An aspartate on the face of a helix stood out at this site, its carboxylate cradled by a loop of the antibody's light chain. It belonged to the target, a RelE/ParE family toxin of a type II toxin-antitoxin system from Hymenobacter.

Target sequence: MSETARTVNLTETFLDGLAAIQAYQGQAEAAKGRQLSSAIVDFACDVIGAFPHAYPRHHIPQHPDRDYRRAVFRRDYVLIYRVTENEVTFLLIYGARQNPPDTLPE

Starting antibody Fv (VH and VL): VH: EVQLVQSGAEVKKPGESLRISCKGSGYTFTDAYVEWVRQMPGKGLEWMGDIDPYDGRTTYSPSFQGHVTISADKSISTAYLQWSSLKASDTAMYYCARFEFDGWEREDYWGQGTLVTVSS VL: DIVMTQTPLSLPVTPGEPASISCKSSQSLGSLLGALYFLTWYLQKPGQSPQLLIYWASNRYSGVPDRFSGSGSGTDFTLKISRVEAEDVGVYYCQNLKGGVFTFGQGTKLEIK

Predicted starting complex, target first:
Amino acid sequence: MSETARTVNLTETFLDGLAAIQAYQGQAEAAKGRQLSSAIVDFACDVIGAFPHAYPRHHIPQHPDRDYRRAVFRRDYVLIYRVTENEVTFLLIYGARQNPPDTLPE
Amino acid sequence: EVQLVQSGAEVKKPGESLRISCKGSGYTFTDAYVEWVRQMPGKGLEWMGDIDPYDGRTTYSPSFQGHVTISADKSISTAYLQWSSLKASDTAMYYCARFEFDGWEREDYWGQGTLVTVSS
Amino acid sequence: DIVMTQTPLSLPVTPGEPASISCKSSQSLGSLLGALYFLTWYLQKPGQSPQLLIYWASNRYSGVPDRFSGSGSGTDFTLKISRVEAEDVGVYYCQNLKGGVFTFGQGTKLEIK
Repeated sequence: MSETARTVNLTETFLDGLAAIQAYQGQAEAAKGRQLSSAIVDFACDVIGAFPHAYPRHHIPQHPDRDYRRAVFRRDYVLIYRVTENEVTFLLIYGARQNPPDTLPE
Repeated sequence: EVQLVQSGAEVKKPGESLRISCKGSGYTFTDAYVEWVRQMPGKGLEWMGDIDPYDGRTTYSPSFQGHVTISADKSISTAYLQWSSLKASDTAMYYCARFEFDGWEREDYWGQGTLVTVSS
Repeated sequence: DIVMTQTPLSLPVTPGEPASISCKSSQSLGSLLGALYFLTWYLQKPGQSPQLLIYWASNRYSGVPDRFSGSGSGTDFTLKISRVEAEDVGVYYCQNLKGGVFTFGQGTKLEIK
């Protein structure tokens, strides 16, 4: 992996999804929700950020020339992100058992 | 069942070339990295490098950069470790391992090892 | 490269007694928010390939007995065996998974005395 470090961007839509996951998983105990959301952010920044091309391509028909990827955190949460030369941009997160949203933020 | 099966033991002389292999089965070969690890006689484990079989992208430990070549043929689910000119100090056991990207990112399966002996 | 230092290098143990192995890294193996630790433990039994024991510092791999436990944070990590059995003989390695070059510790040889 000896690539130049990329900036990791977390979009508003991704952060909204993360907040919903934190709130839902923290209903009985708020600390568990925070621990989960912290682990997901660390996975995005430090794991995916280190291996941005290791995860499967995610095809978006509206943008066939862009490099979108789909990673799964601990079999439970799907992260959709875009890779460019200088950036990794996290666009969406949702539960692995849910239908993905119909639209993807740019 | 996930398996990594390595090629058989090799006895070589200094200056000869060699390519050893690691064949993965029981999983989608291009979904995981293959890593190579050296263990010199009586010594510990040394990470040599890895390959993404999907596109052939490699990473090498600085200690092995320029001394070995890691490659893969995804059509036959096989990774390779290669020397163009062996040295006696290359005598070692060589392991391959799978680095899985399933949200737990770990080296969960190892090959049986290939013993390479280089002597004059 | 992140240097991984194990202590002790040799660990003779009486069966039924506990054992503890230390692994120290030259740089923090913690993630940005401190929720993850990039440290893995392996056992290499005599004549065998290494086998995964503990990943992400504290998670036991499938089939690993619960007498094995991992702990630690930052630069200091510990593998414990609560009651050593004869089948636990071998060399234990820690490995860094953060630095892009996945360095191993020197190994700790556990022997029954």

Binder residues carry the prefix H: or L: for the heavy or light chain, target residues carry none, and numbering is sequential along each chain. All structures and binding effects described here were computed, and would need confirmation by experiment.

In the starting design that aspartate, D42, made hydrogen bonds with L:S31 and the backbone of L:L33, L:G34 and L:A35 in CDR-L1. The heavy chain covered a neighboring loop bearing F51, H53, A54 and Y55.

The first mutant carried L:S31K, and its predicted binding deteriorated sharply. The serine had hydrogen-bonded to D42 and nestled against D42 and D46, whereas the lysine mutant could not be placed reliably on the target. A positive charge might seem suited to these aspartates, but the site probably called for a short, well-positioned hydroxyl.

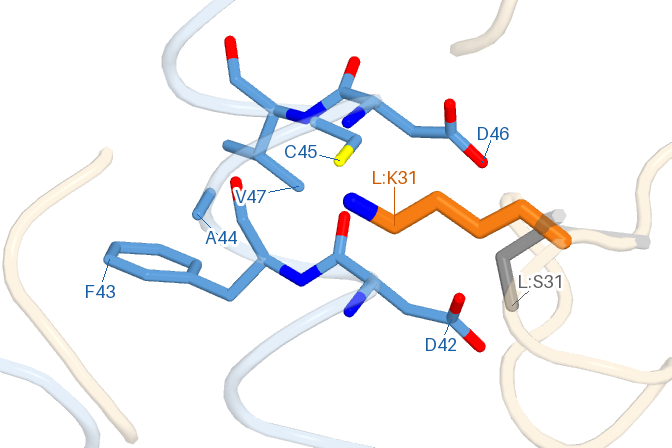
L:S31K overlaid on the earlier pose, with the old side chain in gray, the new one in orange, and target residues including D42 and D46 in blue. Here and below, any dashes link polar atoms that lie close in one sampled model; the text goes by what most predictions agree on, which may be fewer bonds.

Following H:F101L in CDR-H3, the binder was predicted to bind about as strongly as before. Phenylalanine had lain against F51, A54 and Y55, while leucine met V47 and F51. The aromatic ring appeared dispensable, but with no clear gain the replacement was not kept.

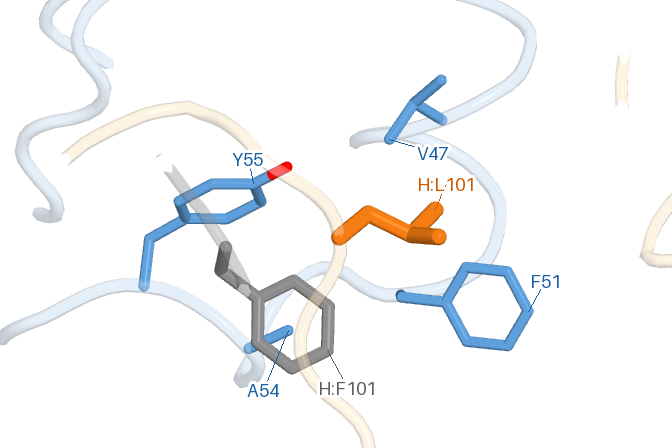
H:F101L with target residues V47, F51, A54 and Y55.

The binder with L:L33P was expected to bind far less avidly than the best design so far. This CDR-L1 leucine had rested on S38, V41 and D42 while its backbone bonded to D42, and the mutant gave no trustworthy complex. Proline lacks an amide hydrogen and restricts the backbone, so it probably removed that bond and distorted the loop.

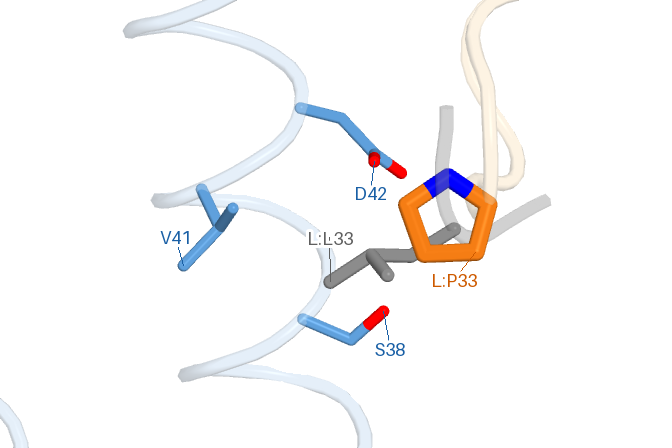
L:L33P with target residues S38, V41 and D42.

The L:L33V/L:F38S mutant's computed affinity decreased greatly. Its position on the target was uncertain. Within CDR-L1, valine shortened the side chain that had reached S38 and V41, and serine removed the ring that had covered D46 and V47. Lost packing along the helix was a plausible cause, though neither replacement could be blamed alone.

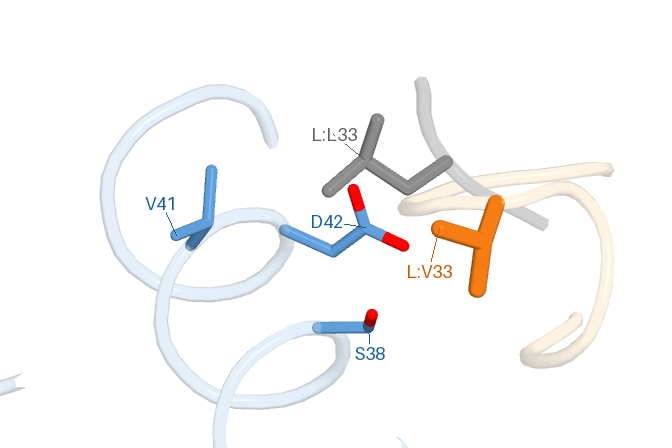
L:L33V overlaid on the earlier pose, with target residues S38, V41 and D42.

Given L:G34R, the expected binding was much diminished. The glycine had bonded to D42 through its backbone, and no dependable arrangement emerged with arginine. Glycine permits tight turns that other residues strain to make, which may have mattered more than placing a positive charge near the aspartate.

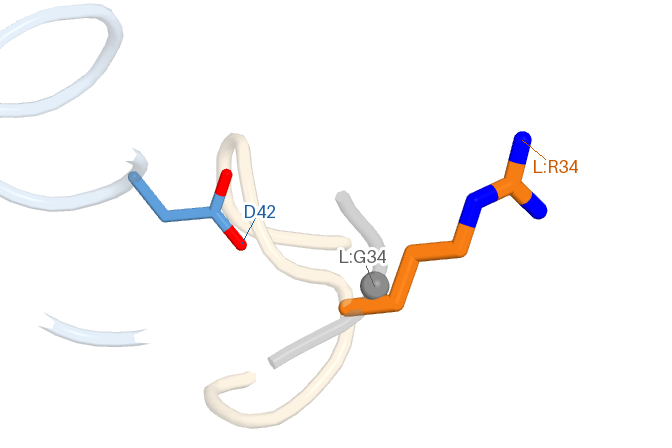
L:G34R overlaid on the earlier pose, with target residue D42.

Once H:E105W was introduced into CDR-H3, binding was expected to fall far below that of the best design so far. Glutamate had leaned on F43 and V47 and hydrogen-bonded to Y55, but the tryptophan's contacts could not be established. Despite the hydrophobic neighbors, its rigid ring may have been too bulky, and it could not accept a hydrogen bond as a carboxylate does.

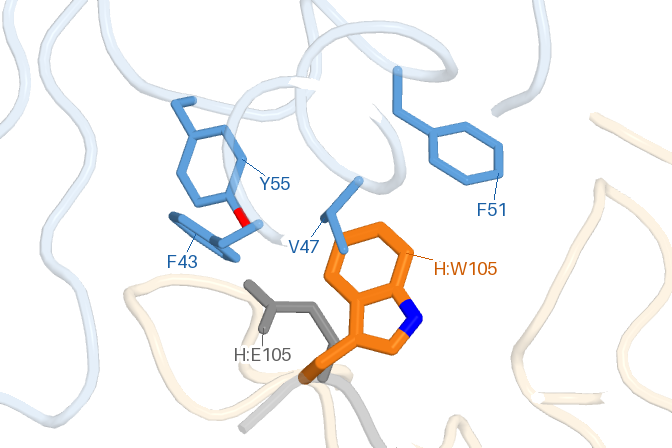
H:E105W with target residues F43, V47, F51 and Y55.

Predicted binding after L:W56T in CDR-L2 deteriorated. The tryptophan had packed against V47, and the mutant found no convincing fit. Threonine was probably too short to reach this hydrophobic part of the helix.

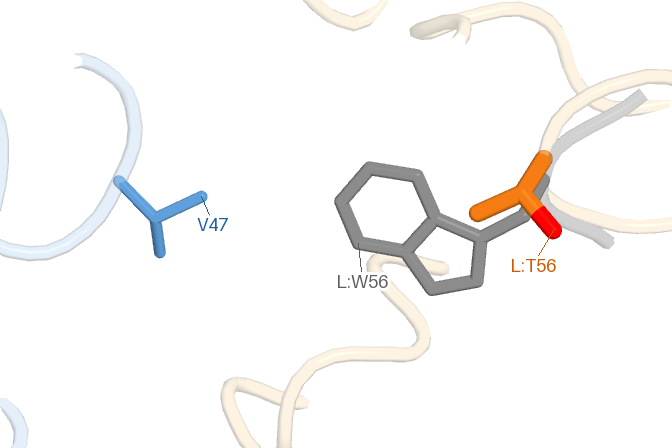
L:W56T with target residue V47.

Following H:R57Y in CDR-H2, the binder was predicted to bind more weakly. Arginine had formed a salt bridge with E3 and lain against H53, while the tyrosine's placement was unresolved. Losing the charge and reach of arginine was a likely explanation.

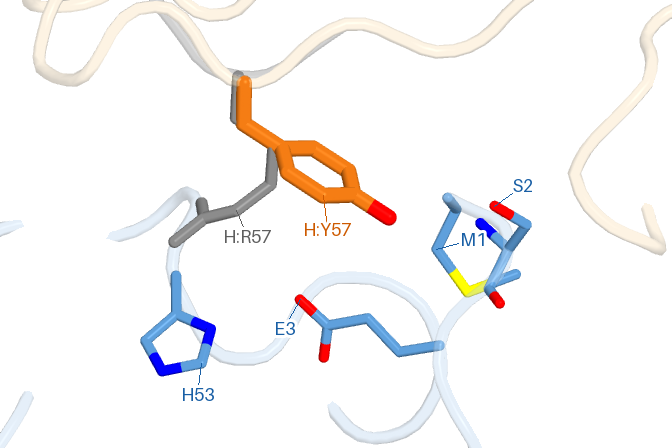
H:R57Y overlaid on the earlier pose, with target residues M1, S2, E3 and H53.

The binder with H:F101Y/L:A35G was expected to bind much less avidly than the best design so far. No reliable complex was obtained. Tyrosine added a hydroxyl to the ring beside F51, A54 and Y55, while glycine removed the methyl group from a CDR-L1 residue that had touched S38 and A39. Burying a polar group or loosening the loop could each have contributed.

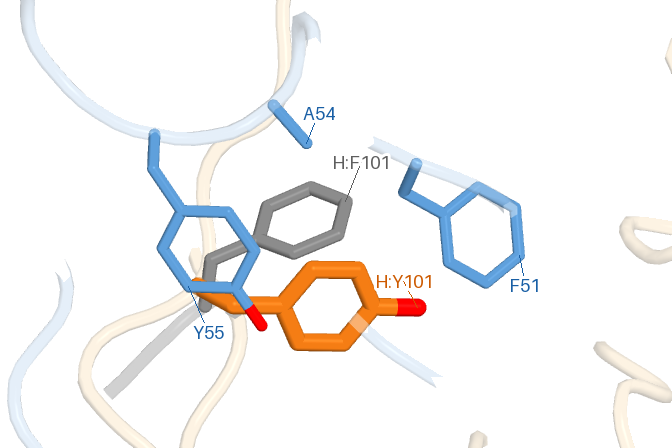
H:F101Y with target residues F51, A54 and Y55.

The L:L36A mutant's modelled affinity dropped steeply. This CDR-L1 leucine had packed against D42 and F43, and with alanine the binding orientation became uncertain. A methyl group presumably filled too little of the space against the helix. The starting sequence thus remained the best design so far.

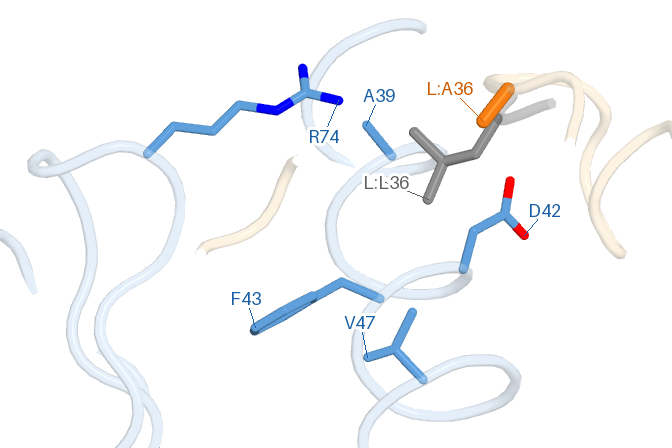
L:L36A with target residues including D42, F43 and V47.

Given L:L32S in CDR-L1, the expected binding improved. Leucine had touched C45 and bonded to D46 through its backbone. Serine gave up the C45 contact but kept the backbone bond and added a side-chain hydrogen bond to D46, suggesting that a small donor suited this acidic spot better. Elsewhere, H:Y33 gained contact with H53, and H:R57 bonded to the backbone of E85. The replacement was carried forward.

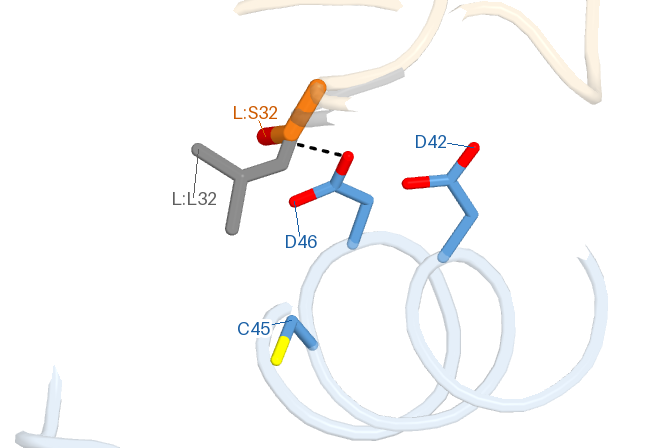
L:L32S with target residues D42, C45 and D46.

Once H:T59S/L:L36M was added, binding was expected to increase over the best design so far. In CDR-H2, H:T59 had touched S2, whereas the new serine made no lasting contact. In CDR-L1, L:L36 had rested on D42, whereas methionine reached V47. A long, flexible side chain may have fitted the hydrophobic side of the helix well, consistent with the alanine result, but the two replacements were not tested apart. Both were kept.

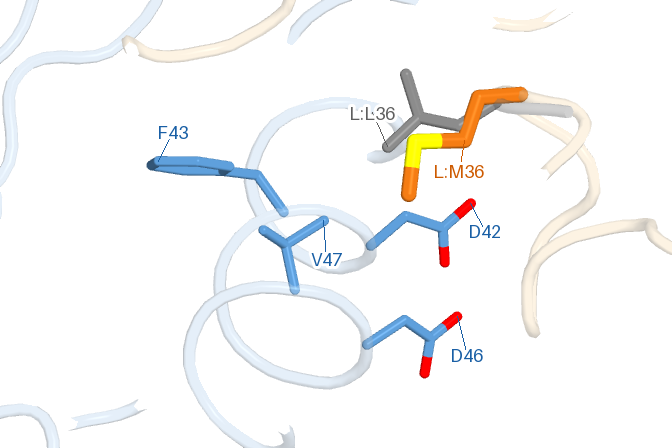
L:L36M with target residues D42, F43, D46 and V47.

Predicted binding after H:W104F/L:A35G deteriorated severely. The CDR-H3 tryptophan had packed against F43, F73 and R74, while phenylalanine only grazed V72 and R75. The light-chain glycine kept the backbone bond to D42 but lost alanine's packing against A39 and D42. Both sites gave up contact, so either could have driven the decline, and the pair was discarded.

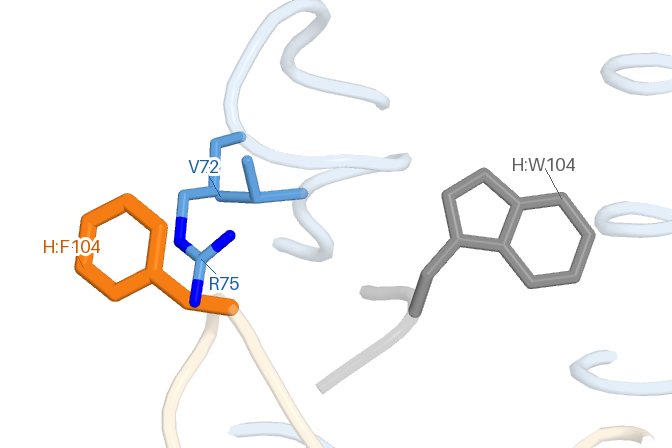
H:W104F with the old binder overlaid on the new pose, beside target residues V72 and R75.

Following L:G34I, the binder was predicted to bind far more weakly. The glycine's backbone had bonded to D42, and the mutant had no well-defined place on the target. Since a hydrophobic side chain fared poorly here, as a charged one had, the turn probably depended on glycine's small size or backbone freedom.

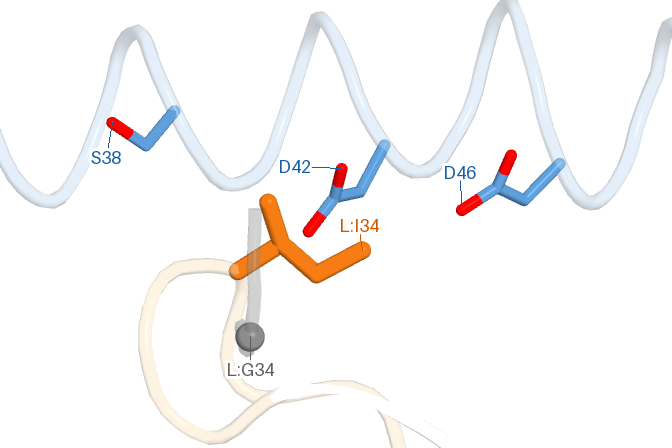
L:G34I overlaid on the earlier pose, with target residues S38, D42 and D46.

The binder with H:F101G was expected to bind more avidly than the best design so far. Phenylalanine had lain against V47, F51 and Y55, whereas glycine merely brushed A54 and Y55, so the contacts did not explain the gain. Leucine had already suggested that the ring was unnecessary, and glycine may have let CDR-H3 settle differently. The replacement was retained.

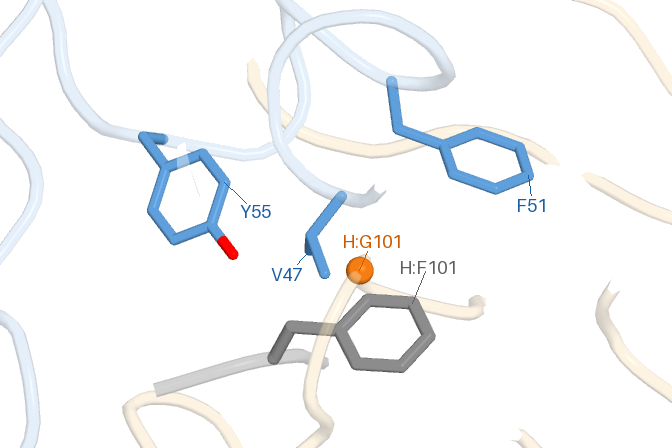
H:F101G with target residues V47, F51 and Y55.

The H:D50N/H:T58N mutant's computed affinity increased. Both positions lay in CDR-H2 at the margin of the interface: H:N50 grazed F51 as the aspartate had, and H:N58 lost the threonine's faint contact with S2. Elsewhere, H:E105 gained a salt bridge with R75. The benefit was probably indirect and could not be assigned to either replacement. Both were carried forward.

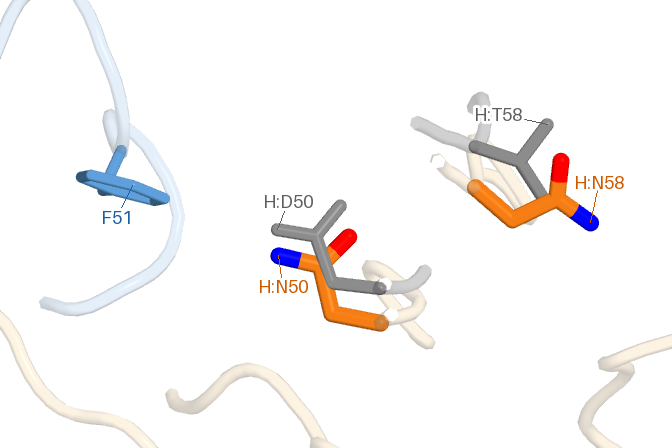
H:D50N/H:T58N with target residue F51.

Given L:A35G alone, the expected binding was diminished. The backbone bond to D42 survived, but the packing against A39 and D42 disappeared, so the methyl group probably filled a small space or steadied the loop. Its loss may also have contributed to the larger declines of the two double mutants that contained it, although their backgrounds differed. Alanine stayed.

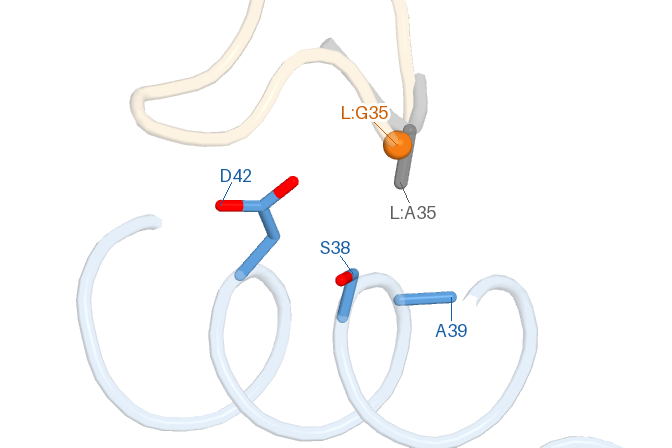
L:A35G with target residues S38, A39 and D42.

The best design overall combined H:D50N/H:T58N/H:T59S/H:F101G with L:L32S/L:L36M. It was predicted to bind far better than the starting design, and its interface was modelled with confidence.

Final sequence: VH: EVQLVQSGAEVKKPGESLRISCKGSGYTFTDAYVEWVRQMPGKGLEWMGNIDPYDGRNSYSPSFQGHVTISADKSISTAYLQWSSLKASDTAMYYCARFEGDGWEREDYWGQGTLVTVSS VL: DIVMTQTPLSLPVTPGEPASISCKSSQSLGSSLGAMYFLTWYLQKPGQSPQLLIYWASNRYSGVPDRFSGSGSGTDFTLKISRVEAEDVGVYYCQNLKGGVFTFGQGTKLEIK

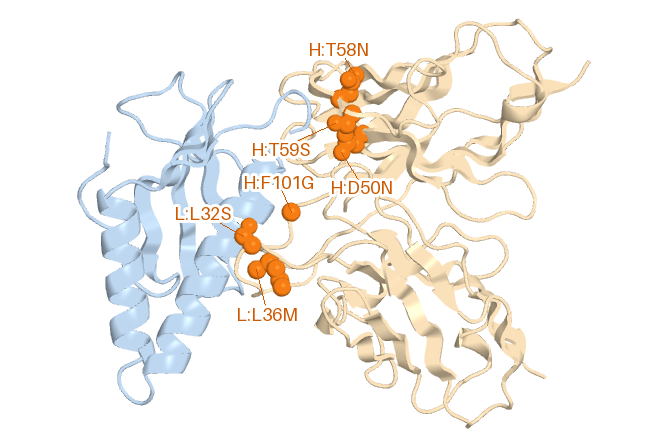
The whole final complex, with the target in pale blue, the binder in pale orange, and side chains that differ from the start as orange spheres.

Taken together, the predictions favored a CDR-L1 that met D42 and D46 with backbone hydrogen bonds and small hydroxyl side chains: serines at L:31 and L:32, glycine at L:34 and alanine at L:35. Around this polar center they favored substantial hydrophobic side chains, with L:L33 against S38 and V41, and L:M36, L:F38 and L:W56 over the patch formed by F43 and V47.

On the neighboring target loop, the favored design surrounded F51 with the aromatic rings of H:Y33, H:F99 and L:F102, and engaged H53 through H:A32, H:Y33, H:D52 and H:Y54, although none of these positions was varied. Acidic H:D31, H:D55 and H:E105 paired with R69, R6 and R75, respectively. Arginine was preferred to tyrosine at H:57, where it reached the backbone of T4 and E85 despite the like charge of R6 nearby, and glycine was preferred to phenylalanine at H:101.

The predictions argued against long basic residues at L:31 or L:34, isoleucine at L:34, proline at L:33 and tryptophan at H:105, and against trimming the side chains at L:35, L:36 or L:56. Above all, they favored preserving the shape of the loop around D42.